The target is bacterial ribonuclease H, an enzyme that cleaves the RNA strand of RNA–DNA hybrids. The site spans several helices, the edge of a strand and neighboring loops, and presents acidic, basic and nonpolar groups.

Target sequence: MAELFAYTDGACSGNPGPGGWGAILIARDGEAVVKERELKGGEANTTNNRMEMLAAINALEALARSSKLTIVTDSAYVKDGITKWIHGWKAKGWKKKGGEIKNLDLWKRLDEAQARHDVKWEWVKGHAGHPENERADELARAGMAPYKP

Starting design, a 76-residue minibinder: QEYEMNPEEARIFRENYPRMLNFFIERAGGRSASDVSGGELRRAKALARQAFDRAFRKQRRYERDEAQEMADAAAQ

Co-folded model of the target and the binder:
């Protein structure tokens, strides 16, 4: 049975500023790549964290049916949010005592998207030297390009 | 001016450079360095080095900013 991976990356020219996100869905049967799908997008006034989140969200939402997949991200923000913080936020009705949860719109969207699938999160410290991660970075930069002055 | 790698980055570069160079050679249409022109090979080498430099710069900026962004998200 084919294994599904999503390699994700976000980029932002400022923080806030023009940004882009990229994701590559790769289905493998053993070593063989069976199918690939490239995704990208961007926004004129956004943040690094929002672009990292959108890469993962769009990868998950692109899947028409419930799937088992590994999502690769270099974002500690995404990793910590989805593995730690989100549990407390949901238990408290998406509220925190110190004010509004930053990026709540995307946290809700990410939570809903991942709930439709069997997701394994892989956090990597840096992507240097891996073609799939370079491709995701290229997509993020391409997604950002139309929004740069 | 060329990006100056620290020792850990230099190790990662040495371990992974052949794979990244081959990735860009394949994009130029070759299966190996001997399958592309000298100009194409020089371009593939430049693209591979640029990919490492971008990745290393991103990681350094991320590590610098990580504590603040996590504190902002977790502040309660």
């Amino acid at each position: 049975m084919a294994e599904l991976f999503a390699y994700t990356d976000g980029a932002c020219s400022g923080n806030p500023g023009p940004g882009g996100w990229g994701a590559i869905l790769i289905a493998r049967d053993g070593e063989a790549v069976v199918k690939e799908r490239e995704l990208k997008g961007g926004e004129a006034n956004t943040t690094n964290n929002r672009m990292e989140m959108l890469a993962a969200i769009n990868a998950l939402e692109a899947l028409a049916r419930s799937s088992k997949l590994t999502i690769v991200t270099d974002s500690a923000y995404v990793k910590d949010g989805i593995t730690k913080w989100i549990h407390g936020w949901k238990a408290k009705g998406w509220k925190k005592k110190g004010g509004e949860i930053k990026n709540l719109d995307l946290w809700k969207r990410l939570d809903e998207a991942q709930a439709r699938h069997d997701v394994k999160w892989e956090w990597v410290k840096g992507h240097a030297g891996h073609p799939e991660n370079e491709r995701a970075d290229e997509l993020a930069r391409a997604g950002m390009a139309p929004y740069k002055p | 001016q060329e990006y100056e790698m620290n020792p850990e980055e230099a190790r990662i570069f040495r371990e992974n450079y052949p794979r990244m160079l081959n990735f860009f050679i394949e994009r130029a249409g070759g299966r190996s360095a001997s399958d592309v022109s000298g100009g194409e090979l020089r371009r593939a080498k430049a693209l591979a080095r640029q990919a490492f430099d971008r990745a290393f710069r991103k990681q350094r900026r991320y590590e610098r900013d990580e504590a603040q962004e996590m504190a902002d998200a977790a502040a309660q």

All structures and binding effects described here are inferred by computation, not observed in experiments.

The binder's first helix lies against target Gly129 through Glu138. Its second helix runs from target Ala128 past Asp9, Glu52 and Asp74 toward Trp85. Each trial makes one edit to the working design, the best so far, and is compared with it.

Q: Tyr62, in the binder's second helix, rests against target Ser75. What does Y62R do?

A: Predicted binding is improved, and Y62R enters the working design. Arg62 forms salt bridges with target Glu52 and Asp74 and hydrogen-bonds to the Asp74 backbone. A long, positive side chain probably suits this acidic patch better than a neutral ring. The gain comes even though binder Lys58 gives up target Asp74, and binder Gln59 and Glu63 lose target Lys125.

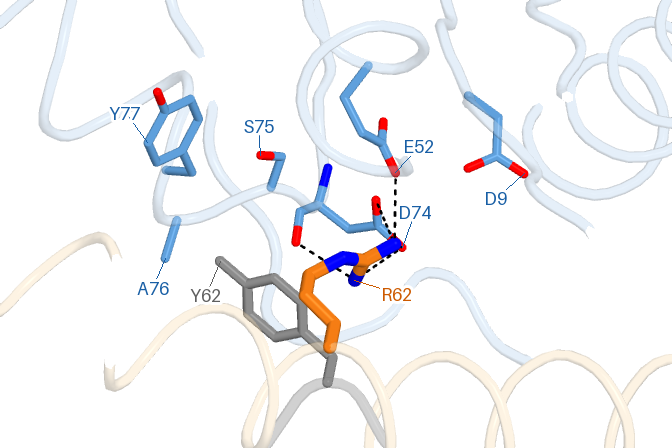
Y62R near target Glu52, Asp74 and Ser75, with the old side chain in gray, the new one in orange and target residues in blue. Here and below, any dashes link polar atoms that lie close in one sampled model; the text follows the consensus of the predictions, so the two can differ.

Q: Binder Ala51, in the second helix, only grazes target Glu134. How does A51P fare?

A: It scores below the working design and is dropped. Pro51 packs against Glu134, but binder Phe56 loses target Ala128. Proline lacks the backbone NH that a helix uses for hydrogen bonding, so it may distort this stretch.

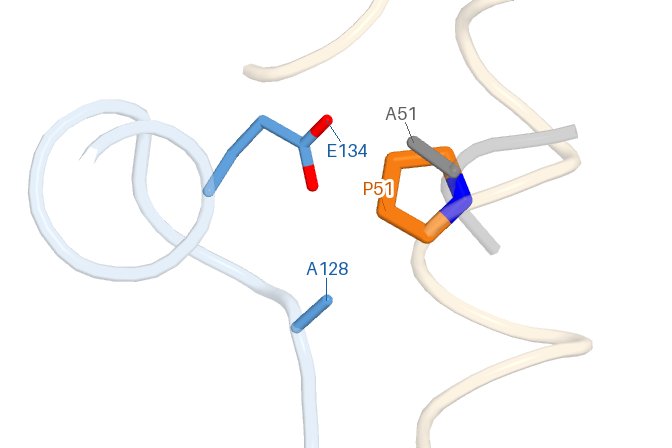
A51P beside target Ala128 and Glu134.

Q: In the binder's first helix, Ile12 makes slight contact with target Ala128. What follows from I12L?

A: Predicted binding is essentially unchanged, so Ile12 stays. Leu12 has no lasting contact with the target. This position seems to contribute little directly and to accept a nonpolar side chain of the same size.

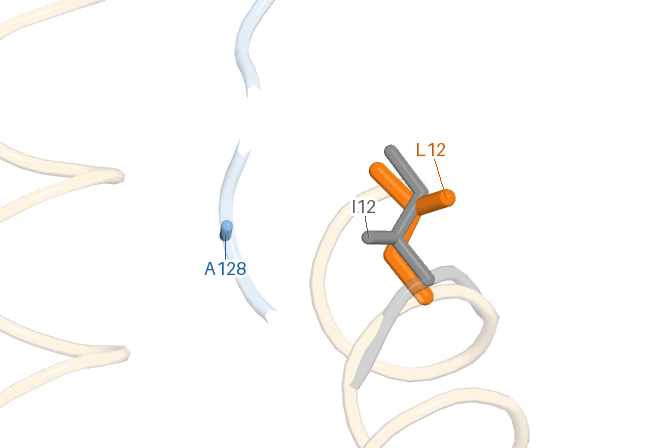
I12L near target Ala128.

Q: Phe56, in the binder's second helix, packs against target Ala128. What happens when F56Y adds a hydroxyl to its ring?

A: Predicted affinity is much lower, and the edit is rejected. Tyr56 lies against target His127 instead. The binder's first helix also changes partners: Asn16 trades target Gly129 for Ala128, and Met20 loses target His130 and Pro131. The hydroxyl may fit poorly here, upsetting how both helices meet this target loop.

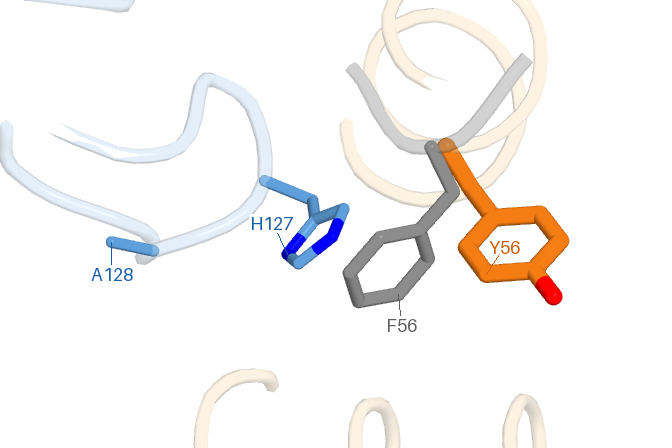
F56Y with target His127 and Ala128.

Q: What if I12F puts an aromatic ring where binder Ile12 brushes target Ala128?

A: The variant scores far below the working design and is discarded. Its placement on the target is too uncertain for new contacts to be described. Since leucine is tolerated, the larger, rigid ring may crowd the loop or the binder itself, but this is conjecture.

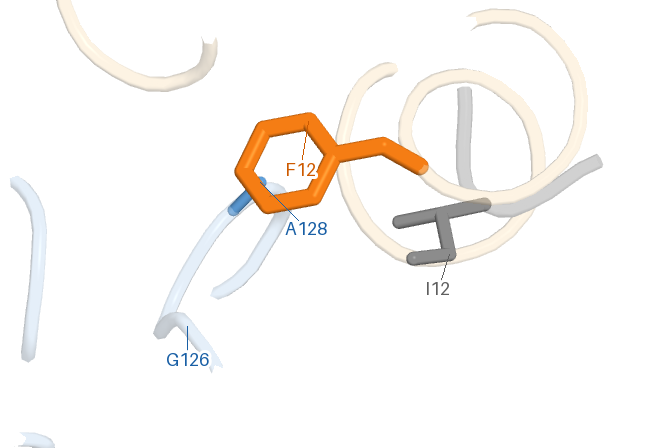
I12F near target Gly126 and Ala128, with the variant superimposed on the earlier design's pose.

Q: Binder Glu66, in the second helix, lightly touches target Asn49, Ser75, Ala76 and Tyr77. What is the effect of shortening it with E66D?

A: The edit is computed to be favorable and joins Y62R in the working design. Asp66 hydrogen-bonds to target Asn49, although binder Asp72 loses a backbone hydrogen bond with target Lys96. The charge is the same, so the benefit likely comes from a shorter, less flexible side chain holding its carboxylate at the right distance.

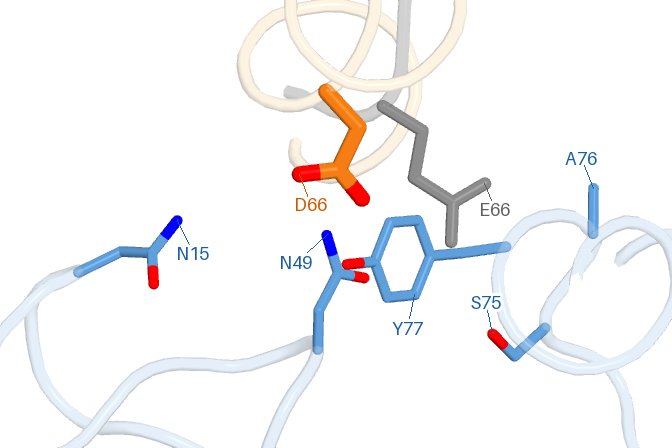
E66D among target Asn15, Asn49, Ser75, Ala76 and Tyr77.

Q: Near the end of the binder's second helix, Ala74 just reaches target Trp85. How does the larger side chain of A74L do?

A: Predicted binding is reduced, and Ala74 is retained. Leu74 still only skims Trp85. Meanwhile binder Asp66 loses its hydrogen bond to target Asn49, and binder Glu69 loses its hydrogen bond to target Tyr77 and its contact with Lys102. The added bulk may nudge the helix without providing useful packing.

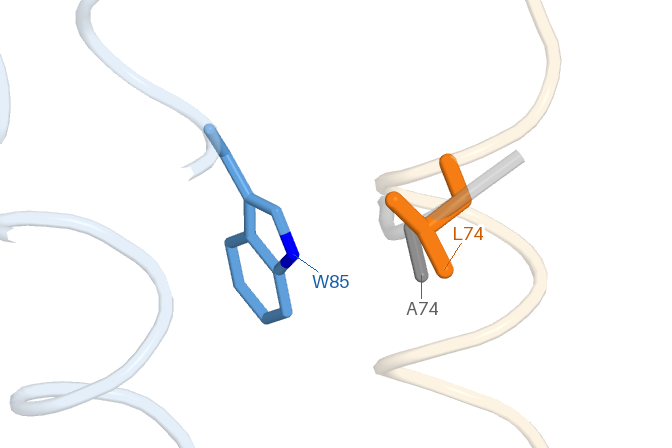
A74L next to target Trp85.

Q: F56I replaces the binder ring that lies on target Ala128 with a branched aliphatic group. What results?

A: This variant scores below the working design, so Phe56 remains. Ile56 makes no consistent target contact, binder Met20 loses target Pro131, and binder Phe52 loses target Gly129. A new salt bridge from binder Glu8 to target Lys125 does not compensate. Being nonpolar is apparently not enough, and phenylalanine's reach and flat shape seem to matter.

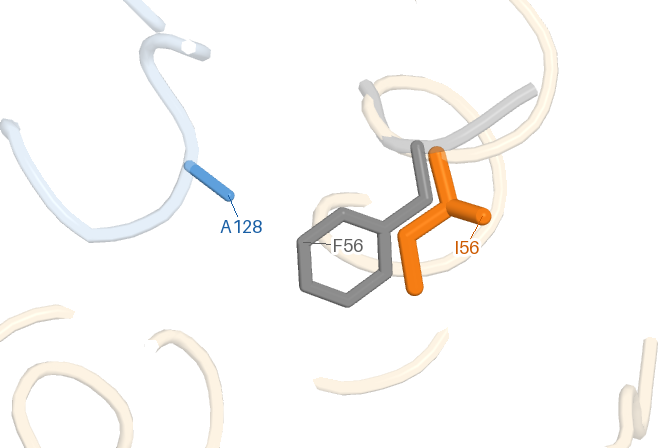
F56I near target Ala128.

Q: Binder Arg62 forms salt bridges with target Glu52 and Asp74. How does R62H compare?

A: Predicted affinity is lower, and Arg62 stays. His62 hydrogen-bonds to Glu52 but has no salt bridge and no hold on Asp74. Histidine is shorter and mostly uncharged at neutral pH, so, like the original tyrosine, it probably cannot satisfy these acids as arginine does.

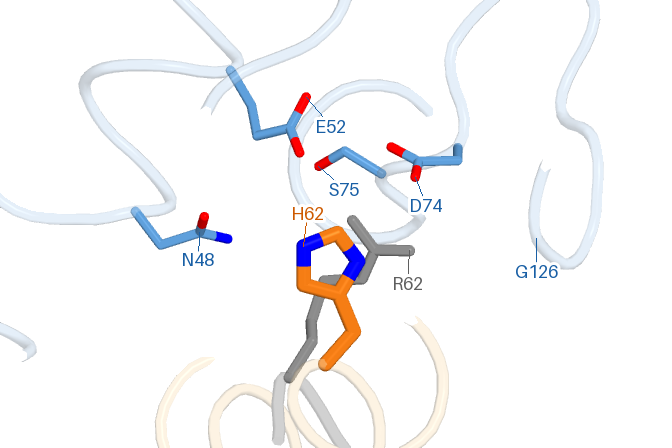
R62H with target Glu52, Asp74 and Ser75.

Q: Lys58, in the binder's second helix, forms salt bridges with target Asp9 and Glu52 and hydrogen-bonds to the Gly10 backbone. What does K58H do?

A: It is computed to be unfavorable and is not kept. His58 has only glancing contact with those residues and with target Asn48 and Asp74. Binder Asp66 also loses target Asn49. The acidic cluster appears to need a positive charge on a long side chain.

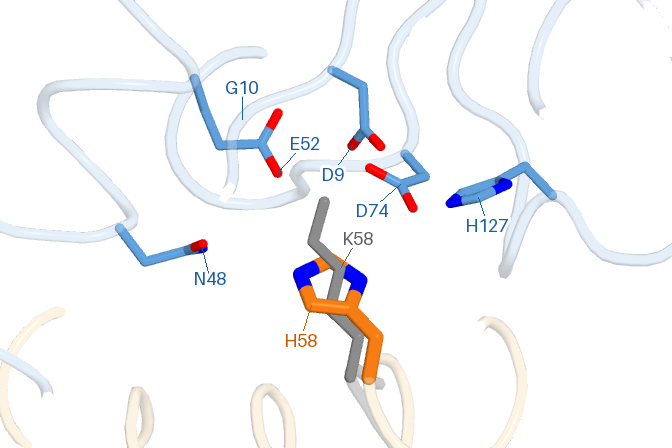
K58H among target Asp9, Gly10, Asn48, Glu52 and Asp74.

Q: With K58F, a nonpolar ring replaces the binder lysine that reaches target Asp9, Gly10 and Glu52. How does the design respond?

A: Predicted binding is sharply reduced, so Lys58 is retained. Phe58 packs against target Asn48, but the lysine's salt bridges and hydrogen bond are gone, as is the bond from binder Asp66 to target Asn49. Covering carboxylates with a group that offers neither charge nor hydrogen bonds is likely costly, which may explain why phenylalanine fares worse than histidine.

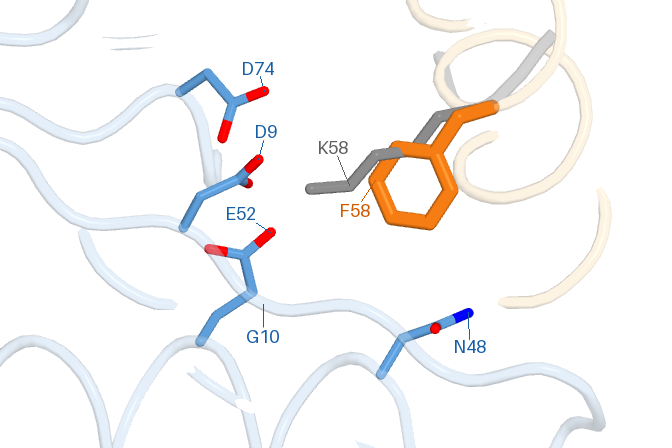
K58F among target Asp9, Gly10, Asn48, Glu52 and Asp74.

Q: Binder Ala73, late in the second helix, sits against target Trp85. What comes of A73W?

A: The edit scores below the working design and is set aside. Trp73 finds no stable contact with the target. Binder Glu63 regains its salt bridge with target Lys125, but binder Asp66 and Glu69 lose the same contacts as with A74L. This end of the helix seems to sit best with small side chains facing Trp85.

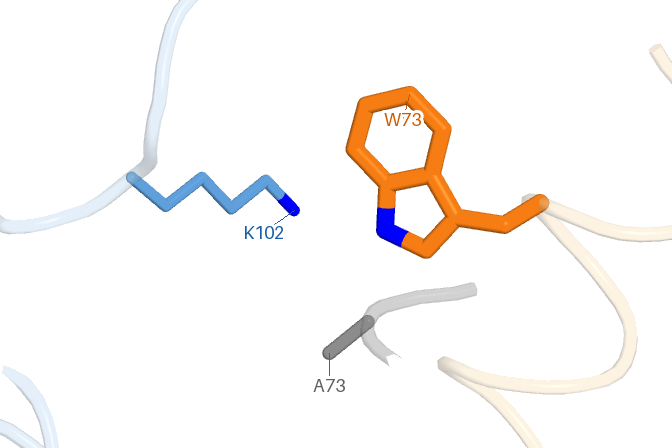
A73W near target Lys102, with the old binder superimposed on the new pose.

Q: A51R places a positive charge where binder Ala51 grazes target Glu134. What is the outcome?

A: Predicted affinity is far lower, and Ala51 stays. Arg51 does form a salt bridge with Glu134, yet binder Met20 loses target His130 and Pro131, and binder Ala55 loses target Ala128. As with proline, closer contact with Glu134 accompanies poorer packing on the loop. Arginine's bulk probably disturbs the fit, and binder Arg54 already pairs with that glutamate in the working design.

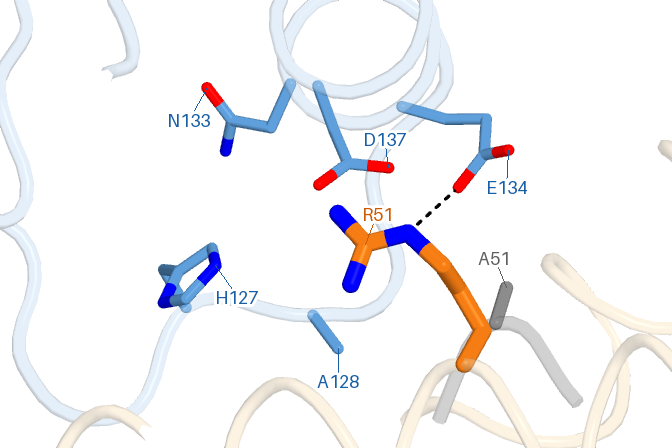
A51R near target Ala128, Glu134 and Asp137.

Q: Met20, in the binder's first helix, packs against target Gly129, His130, Pro131 and Glu134. How does M20R fare?

A: It is computed to be strongly unfavorable and is rejected. Arg20 forms a salt bridge with Glu134, hydrogen-bonds to the backbone of target Gly126 and touches His127. However, the packing on Gly129 through Pro131 disappears, and binder Arg19 loses its hydrogen bonds to Gly129 and His130. Methionine's flexible, nonpolar chain likely seats this loop in a way that new polar contacts cannot replace.

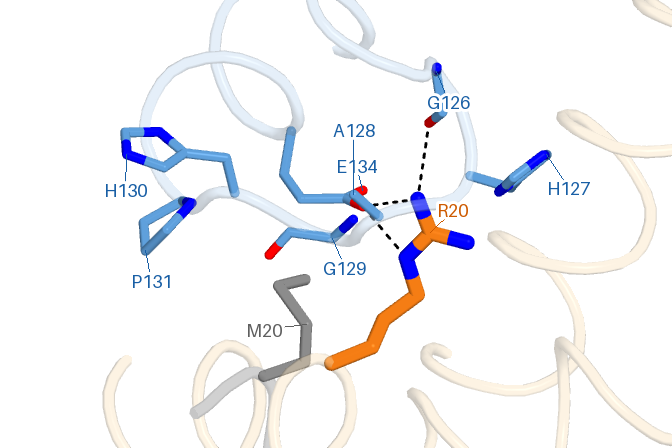
M20R along target Gly126 through Pro131 and Glu134.

Q: F56D puts a short, acidic side chain where binder Phe56 meets target Ala128. What happens?

A: The variant falls far below the working design in score, and Phe56 is kept. Asp56 only brushes target Gly126 and His127, and binder Arg19 loses its hydrogen bond to the Gly129 backbone. Taken with tyrosine and isoleucine, this suggests that the position needs nonpolar reach and tolerates polar groups especially poorly.

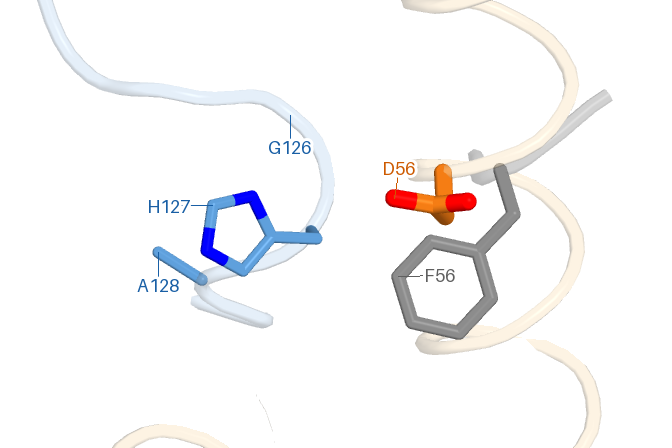
F56D near target Gly126, His127 and Ala128.

Q: Met70, in the binder's second helix, packs against target Ala76, Tyr77, Asp80 and Trp85. What does M70Y change?

A: Predicted binding is about the same, so Met70 remains. Tyr70 keeps those partners and adds a hydrogen bond to Asp80. Binder Asp66 switches its hydrogen bond from target Asn49 to Asn15, and binder Glu69 loses its bond to target Tyr77. The gains and losses may simply cancel on a surface with room for either side chain.

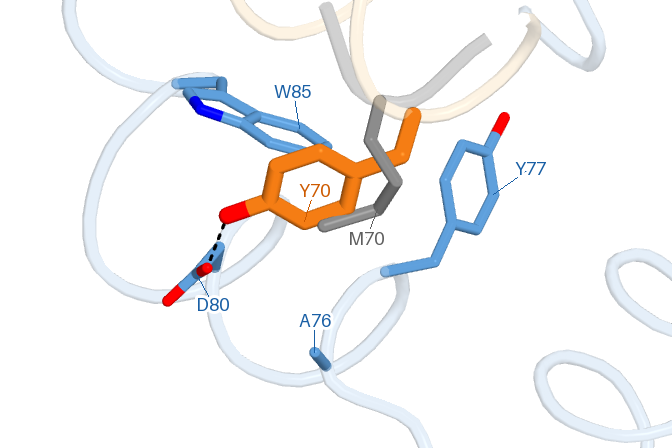
M70Y against target Ala76, Tyr77, Asp80 and Trp85.

The best design overall carries Y62R and E66D. It scores far above the starting design, and its interface is predicted with confidence.

Final design: QEYEMNPEEARIFRENYPRMLNFFIERAGGRSASDVSGGELRRAKALARQAFDRAFRKQRRRERDDAQEMADAAAQ

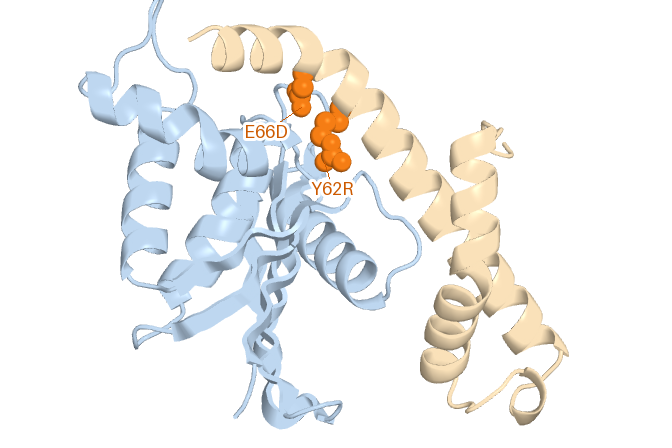
The whole final complex, with the target in pale blue, the binder in pale orange and the side chains that differ from the start as orange spheres.

Against this target, the predictions favor long, positive side chains at the acidic cluster: binder Lys58 for target Asp9 and Glu52, and binder Arg62 for target Glu52 and Asp74. They also favor close nonpolar packing on target Ala128 through Pro131, supplied by binder Met20 and Phe56. Binder Arg19, Phe23, Phe52 and Arg54 add contacts on and beside this loop, though no trial edits them.

Farther along the binder's second helix, the predictions prefer a short acid at position 66 to hydrogen-bond with target Asn49. They accept methionine or tyrosine at 70, and favor alanine at 73 and 74 near target Trp85.

They argue against neutral rings at binder positions 58 and 62, proline or arginine at 51, an aromatic ring like phenylalanine at 12, and bulk at 73 or 74. Polar replacements at 20 and 56 are particularly disfavored, and a new salt bridge to target Glu134 is not predicted to repay the loss of packing on the adjoining loop.